Researcher: The target is a bacterial DUF4296 domain-containing protein: MWQRSALIALCAVLLAACSGSDDRFVETYTDILVVRMSQRDSTDGNRQVQDVLAKHGYSEEAFRREFIERARDPERLRTLLDTARARALRHVELKAKLQQSNRQR

The starting design is a 66-residue minibinder: MSIFSKDIYEEAKTTILYRFEKKLKKAKKEKNNDGDDETVKEALKYAKKFFKEFFKDIKKDFELMS

This is the structural model for those sequences.
Amino acid sequence: MWQRSALIALCAVLLAACSGSDDRFVETYTDILVVRMSQRDSTDGNRQVQDVLAKHGYSEEAFRREFIERARDPERLRTLLDTARARALRHVELKAKLQQSNRQR
Amino acid sequence: MSIFSKDIYEEAKTTILYRFEKKLKKAKKEKNNDGDDETVKEALKYAKKFFKEFFKDIKKDFELMS
């Protein structure tokens, strides 16, 4: 309790508990967008989306329900989706840049 | 199809529009003596524009994901 390090660790735990479901949703949506931007129309893309859902602890039905539940607050849902879209675009841009820069290959 | 089928899009759209209409109804009751037509019309115009763009973006996502 006296140590600032202990206080910081406690805040980090509380912060994770408070926003964990929003982060999980945003990361899941982001990863799905990245898969689809990379593999628009393939059986492998569908498989990778299922892997993303499983990685984050979602079934299809659970993710669908969470999307609909979050639709009850459209302004917040918009913020989460905007965040996911920006993240996905940045991921795809970085990947393309690294491939362009990779002269050793 | 995937979890981003037309079905989930339409369900999300219905949920959002229904909830928005309920909020608007509530706001009208609270201001119910305010010439109601002008203020409510302005709010509806703004909301319609907001949701049109919002749903357009979601639809675009779902087209990518399907």
């Amino acid at each position: 309790m006296w140590q600032r390090s202990a206080l910081i660790a406690l805040c980090a735990v509380l912060l994770a508990a408070c926003s964990g479901s929003d982060d999980r949703f945003v990361e899941t949506y982001t990863d799905i967008l990245v898969v689809r931007m990379s593999q628009r129309d393939s059986t492998d893309g569908n498989r990778q989306v299922q892997d993303v859902l499983a990685k984050h602890g979602y079934s299809e039905e659970a993710f669908r329900r969470e999307f609909i539940e979050r639709a009850r607050d459209p302004e917040r849902l918009r913020t989460l989706l905007d965040t996911a879209r920006a993240r996905a675009l940045r991921h795809v841009e970085l990947k393309a840049k690294l491939q362009q820069s990779n002269r050793q290959r | 199809m995937s979890i981003f089928s037309k079905d989930i899009y339409e369900e999300a759209k219905t949920t959002i529009l229904y909830r928005f209409e309920k909020k608007l109804k509530k706001a009208k009751k609270e201001k119910n003596n305010d010439g109601d037509d002008e203020t409510v019309k302005e709010a509806l115009k703004y909301a319609k524009k907001f949701f049109k763009e919002f749903f357009k973006d979601i639809k675009k996502d779902f087209e990518l994901m399907s």

How does it sit?

Modeller: Every structure and binding outcome here comes from a prediction model, not from measurement. The binder lays two helices across a helical face of the target. Its first helix runs from target Leu53 and Phe63 past Phe67 and Ile68 to Pro74. Its second covers target Leu77, Arg78 and Leu81 and reaches Tyr29 and Arg85, and a trailing loop rests near target Arg36 and Met37.

Researcher: The first candidate is Arg19Ile + Thr39Ala. Binder Arg19, in the first helix, lies against target Arg72 and hydrogen-bonds to its backbone. Thr39, in the second, has no lasting contact. Is predicted binding up, down or flat?

Modeller: Up, so this becomes the running best. Ile19 packs against target Arg72 and Pro74, Ala39 makes no steady contact, and binder Tyr46 now meets target Glu75. A hydrocarbon side chain plausibly suits the proline ring and avoids pairing two positive charges, though the mutations aren't tested separately.

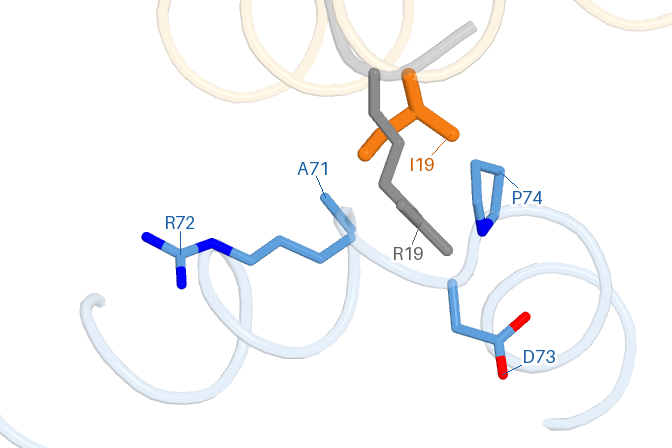
Arg19Ile beside target Arg72 and Pro74, with the old side chain gray, the new one orange and target residues blue. The close-ups each come from a single predicted structure, whose polar contacts are dashed; the text counts only contacts that most of the models share.

Researcher: Next is Tyr46Gln + Glu53Asp, in the second helix. Tyr46 packs against and hydrogen-bonds to target Glu75, while Glu53 forms a salt bridge with target Arg78. How is it classified?

Modeller: Affinity-reducing, in the prediction. Gln46 lets go of the target, and the shorter Asp53 only grazes Arg78. Losing the tyrosine's ring and hydroxyl could account for it, with the lost reach at 53 another possibility.

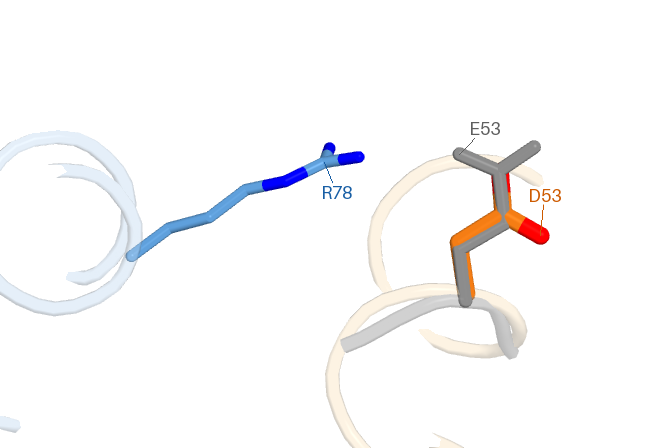
Glu53Asp beside target Arg78.

Researcher: Phe54Asn + Asp57Asn changes the same helix. Phe54 rests on target Leu77, Arg78 and Leu81, and Asp57 sits near the like-charged target Asp82. Is binding gained or reduced?

Modeller: Predicted binding is reduced. Asn54 hydrogen-bonds to Arg78 but leaves both leucines, and Asn57 touches target Arg85. Binder Glu53 loses its salt bridge, and binder Asp61 stops packing on Arg85. Uncovering the leucines probably outweighs any relief of repulsion.

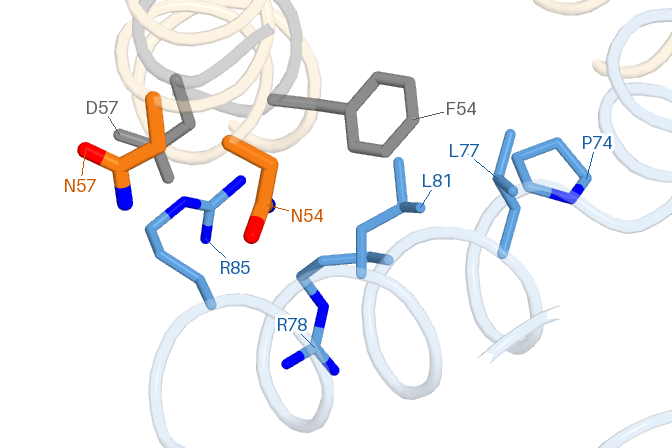
Phe54Asn + Asp57Asn near target Leu77, Arg78, Leu81 and Arg85.

Researcher: In Ala12Arg + Phe62Met, the first helix's Ala12 just brushes target Phe67, Ile68 and Ala71, and the second helix's Phe62 leans on Phe67. Does the model favour the change?

Modeller: It strongly disfavours it, and finds no reliable arrangement for the complex. With no new contacts to read, I can only infer that a long, charged arginine fits poorly where alanine faced a nonpolar patch.

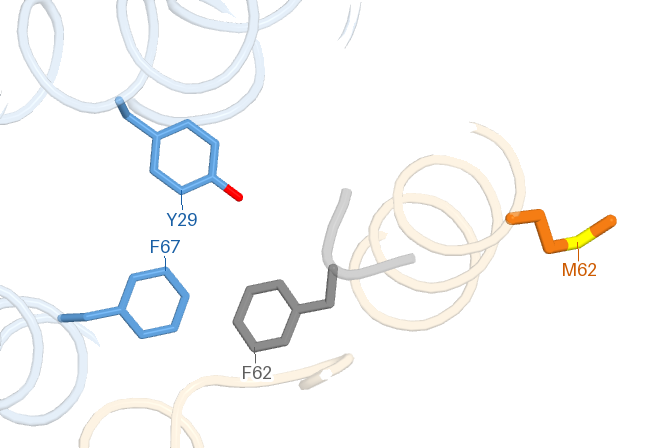
Phe62Met laid onto the earlier design's pose, near target Tyr29 and Phe67.

Researcher: Take Phe54Trp + Met65Phe. Phe54 covers the target's Leu77, Arg78 and Leu81. Met65, in the loop, touches target Tyr29, Ile32, Leu33 and Arg36, with a backbone hydrogen bond to Arg36. Up, down or flat?

Modeller: Down, as modelled. Both replacements keep the same partners, although binder Tyr46 stops packing against target Glu75. The bulkier rings may shift the binder, but the contacts offer no clear explanation.

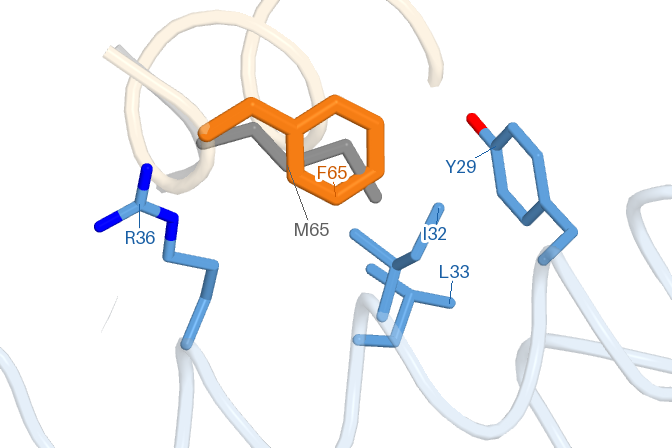
Met65Phe among target Tyr29, Ile32, Leu33 and Arg36.

Researcher: In Phe4Val + Phe54Tyr, the first helix's Phe4 packs against target Tyr29, Ile32 and Phe63, while Phe54 lies on the leucine pair and Arg78. Which class is this?

Modeller: Strongly affinity-reducing, by prediction, and the binder's placement becomes uncertain. Valine may be too small for that nonpolar cluster, or tyrosine's hydroxyl may be unwelcome by the leucines. The two can't be told apart here.

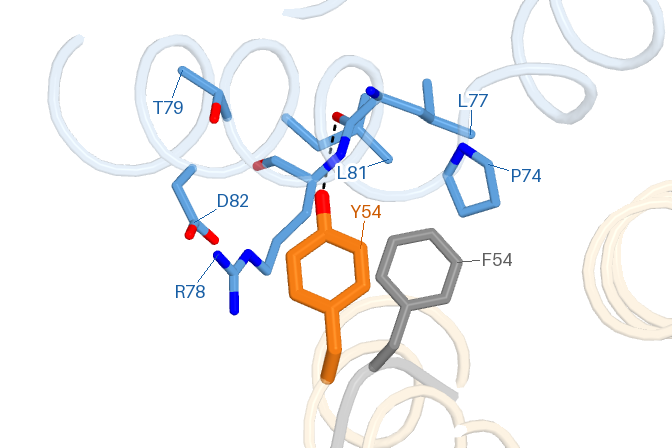
Phe54Tyr near target Leu77, Arg78, Leu81 and Asp82.

Researcher: What about Glu53Ala + Asp57Glu? Glu53 pairs with target Arg78, and Asp57 lies close to target Asp82. Gained or reduced?

Modeller: Computed binding is greatly reduced, with no dependable pose. Alanine cannot form the salt bridge, which is one possible cause, but the lengthened acid at 57 comes with it.

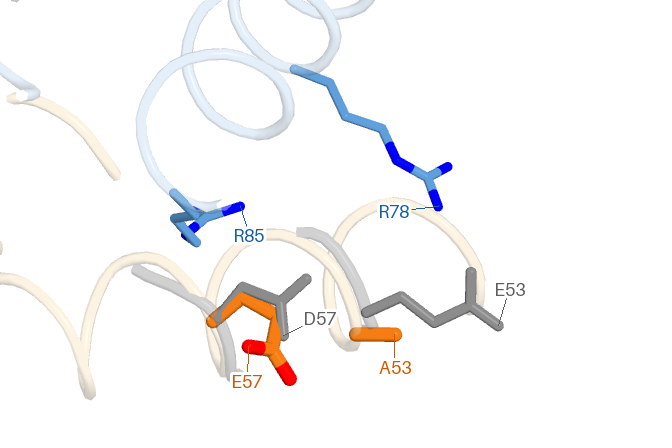
Glu53Ala + Asp57Glu near target Arg78 and Arg85.

Researcher: Then there is Ile16Arg + Tyr46Ala. Ile16, in the first helix, sits on target Ala71 and Pro74, and Tyr46 holds target Glu75. Favoured or disfavoured?

Modeller: Heavily disfavoured by the model, which cannot dock it with confidence. A charge now replaces a nonpolar contact, and the tyrosine's ring and hydrogen bond are gone. Either could be costly.

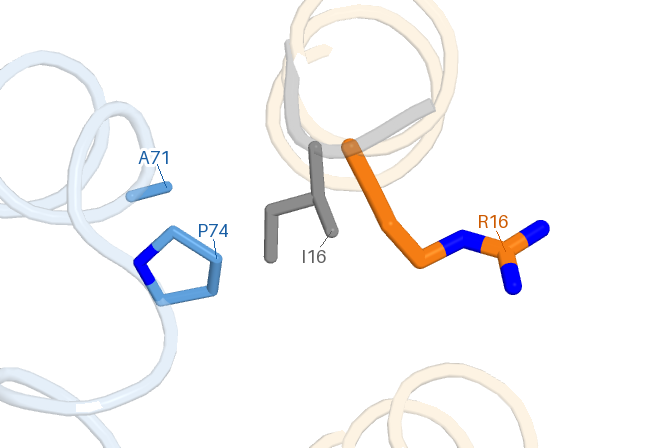
Ile16Arg beside target Ala71 and Pro74.

Researcher: Consider Lys23Arg + Asp57Glu. Lys23, in the first helix, has no stable partner, and Asp57 neighbours target Asp82. Which way does predicted binding move?

Modeller: Up, making this the running best. Arg23 forms a salt bridge with target Glu75. Glu57 forms one with target Arg78, though it remains near Asp82. Better reach toward opposite charges probably helps, but I can't divide the credit. Since Glu57 is accommodated here, the earlier large drop points toward Glu53Ala.

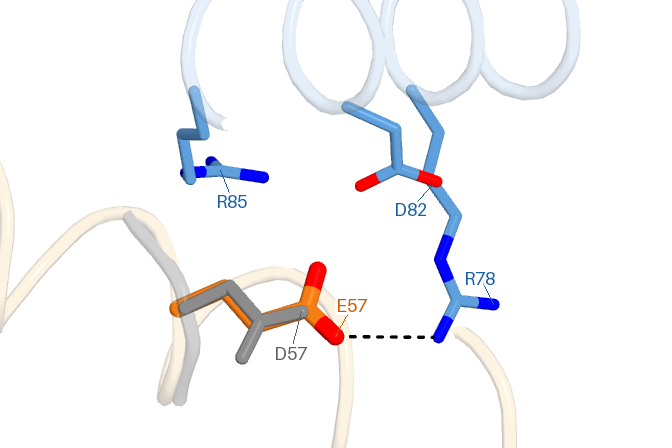
Asp57Glu among target Arg78, Asp82 and Arg85.

Researcher: Now Phe54Trp + Leu64Gln. Phe54 still lies over target Leu77, Arg78 and Leu81, and the loop's Leu64 touches target Arg36 and Met37. Enhancing, reducing or neutral?

Modeller: Predicted to be affinity-reducing. Trp54 keeps those neighbours, but Gln64 disengages. Binder Ile8 also leaves target Ile68, Glu53 loses its bridge to target Arg78, and Asp61 no longer packs on target Arg85. The loop's lost nonpolar contact may matter, and both tryptophan candidates disturb contacts elsewhere, hinting that the ring is too large.

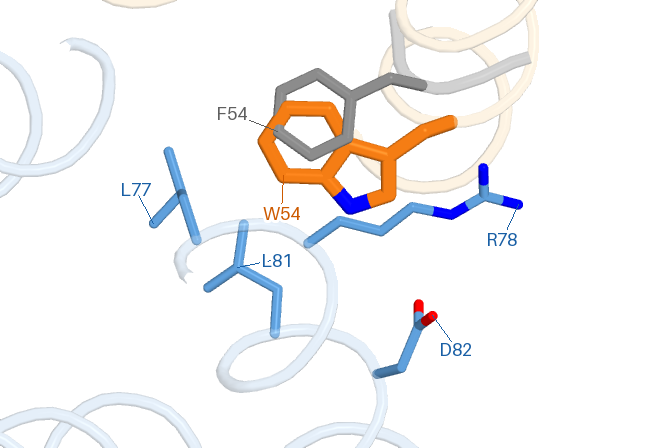
Phe54Trp beside target Leu77, Arg78, Leu81 and Asp82.

Researcher: Ile3Tyr + Asp7Gln alters the start of the first helix. Ile3 packs against target Leu53 and Glu60, while Asp7 has no regular contact. Is binding gained or reduced?

Modeller: Gained, in the prediction, and it takes over as the running best. Tyr3 makes no steady contact, but Gln7 lies against target Arg64. Binder Phe4 trades target Ile32 for Glu60, Ile8 trades target Ile68 for Phe63, and Phe62 leaves target Phe67. The helix seems to settle differently, perhaps helped by glutamine's length, though the mixed changes don't fully explain the gain.

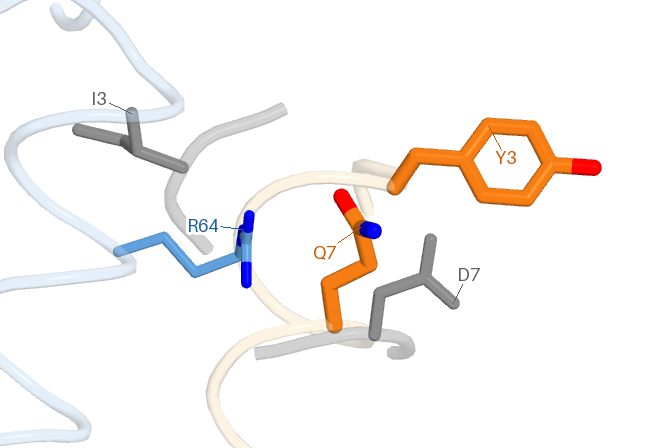
Ile3Tyr + Asp7Gln near target Arg64, with the old binder laid onto the new pose.

Researcher: In Glu11Gln + Phe62Met, the first helix's Glu11 packs on target Arg64 and Ile68 and forms a salt bridge with Arg64. Phe62 now only skims target Tyr29. Does this favour binding?

Modeller: The model leans neither way, so the running best stands. Gln11 keeps the packing and hydrogen-bonds to Arg64, suggesting that the charge is dispensable. Met62 skims Tyr29 as before. That tolerance makes Ala12Arg the likelier cause of the earlier large drop, although the background differs.

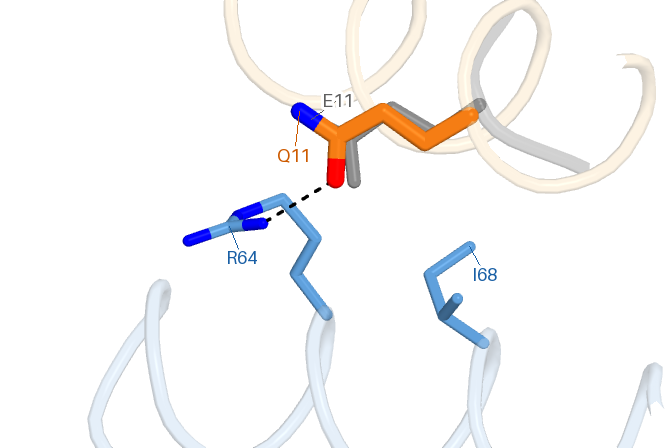
Glu11Gln beside target Arg64 and Ile68.

Researcher: Next, Gln7Tyr + Phe50Asp. Gln7 rests on target Arg64, and Phe50, in the second helix, covers target Pro74, Glu75 and Arg78. Up, down or flat?

Modeller: Far down, in the prediction. Tyr7 finds no lasting partner. Asp50 forms a salt bridge with Arg78 but gives up the ring's packing, while binder Tyr46 loses its hydrogen bond and Glu53 its bridge. The new ion pair seems a poor exchange for a broad aromatic contact, though Tyr7 may share the blame.

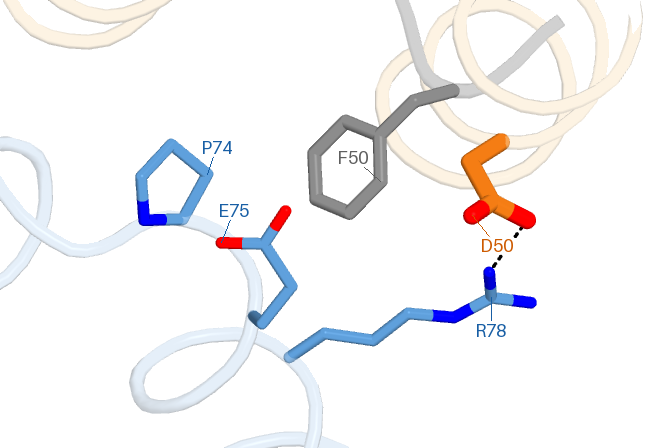
Phe50Asp near target Pro74, Glu75 and Arg78.

Researcher: Ile8Val + Phe54Met changes one residue in each helix. Ile8 packs against target Phe63, Arg64 and Phe67, and Phe54 against target Leu77, Arg78 and Leu81. How does it classify?

Modeller: As affinity-reducing, according to the model. Val8 keeps only Arg64, leaving both aromatic rings. Met54 reaches target Pro74 but loses Leu81. Both stay nonpolar, so size and shape probably matter as well.

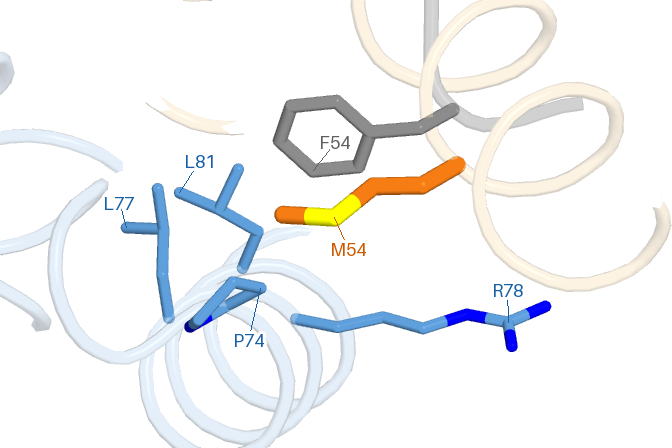
Phe54Met among target Pro74, Leu77, Arg78 and Leu81.

Researcher: In Ile8Met + Asp61Thr, Ile8 has those same partners. Asp61, late in the second helix, packs against target Tyr29, Leu33 and Arg85, hydrogen-bonding to the tyrosine and forming a salt bridge with the arginine. Gained or reduced?

Modeller: Sharply reduced, as computed. Met8 keeps Arg64 and Phe67 but misses Phe63, and Thr61 merely touches Tyr29. Binder Phe62 regains target Phe67, while Glu57 moves away from target Arg78 and Asp82. Losing a carboxylate that holds both tyrosine and arginine is a likely cost, though Met8 may contribute.

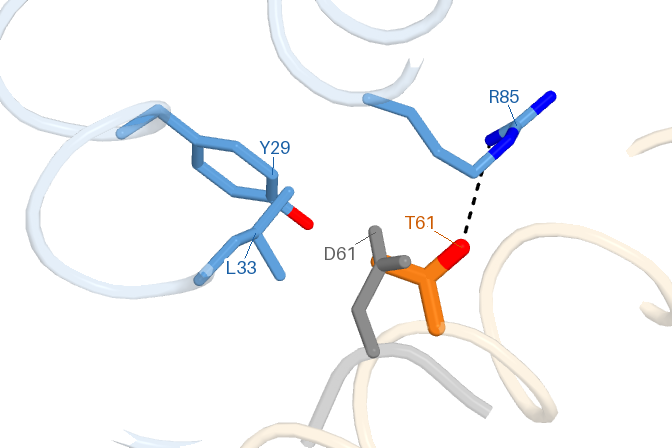
Asp61Thr near target Tyr29, Leu33 and Arg85.

Researcher: And Glu11Gln + Glu53Asp? Glu11 pairs with target Arg64 and touches Ile68, while Glu53 pairs with target Arg78. Favoured or disfavoured?

Modeller: Neither, it seems, as predicted binding is about the same. Gln11 again hydrogen-bonds to Arg64, though binder Gln7 leaves it. Asp53 makes no steady contact, and binder Glu57 shifts from target Arg78 and Asp82 to Arg85. So the bridge from 53 looks dispensable here, which points toward Tyr46Gln in the earlier pairing. Why alanine at 53 fares so much worse is unclear, unless a nearby negative charge is enough.

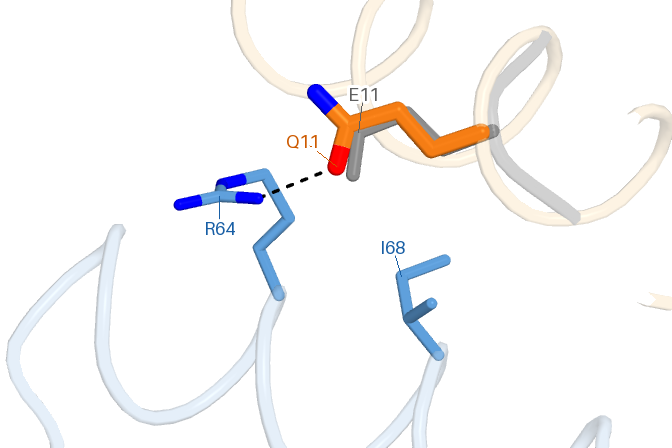
Glu11Gln next to target Arg64 and Ile68.

Researcher: Which design is best overall?

Modeller: The one carrying Ile3Tyr + Asp7Gln + Arg19Ile + Lys23Arg + Thr39Ala + Asp57Glu. It is predicted to bind far better than the start, with a confidently modelled interface: MSYFSKQIYEEAKTTILYIFEKRLKKAKKEKNNDGDDEAVKEALKYAKKFFKEFFKEIKKDFELMS

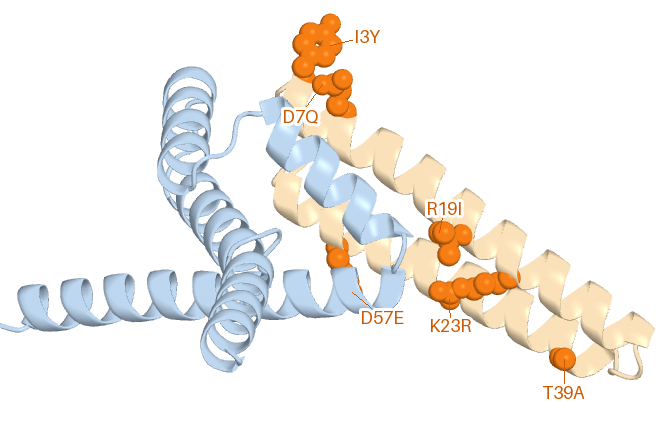
The whole final complex, with the target pale blue, the binder pale orange and side chains that differ from the start as orange spheres.

Researcher: What does this target want from a binder?

Modeller: With the caveat that mutations come in pairs, the predictions favour a closely fitted nonpolar core. In the first helix, that means Phe4 and Ile8 by target Phe63, a small Ala12 by Phe67, and Ile16 and Ile19 around Pro74. In the second, it means Phe50 on target Pro74 and Arg78, and Phe54 on Leu77 and Leu81, followed by the loop's Leu64 on Arg36.

Around that core they favour matched polar partners: binder Arg23 and Tyr46 for target Glu75, acids at 53 and 57 near Arg78, and Asp61 for Tyr29 and Arg85. By target Arg64, glutamine suits binder position 7, and either glutamate or glutamine suits 11.

They argue against charges at binder positions 12, 16 and 50, against shrinking Phe4 or Ile8, and against giving up Tyr46 or Asp61. Phe54 also looks best kept, since every candidate replacing it is predicted to bind less well, whether the substitute is polar, flexible or larger.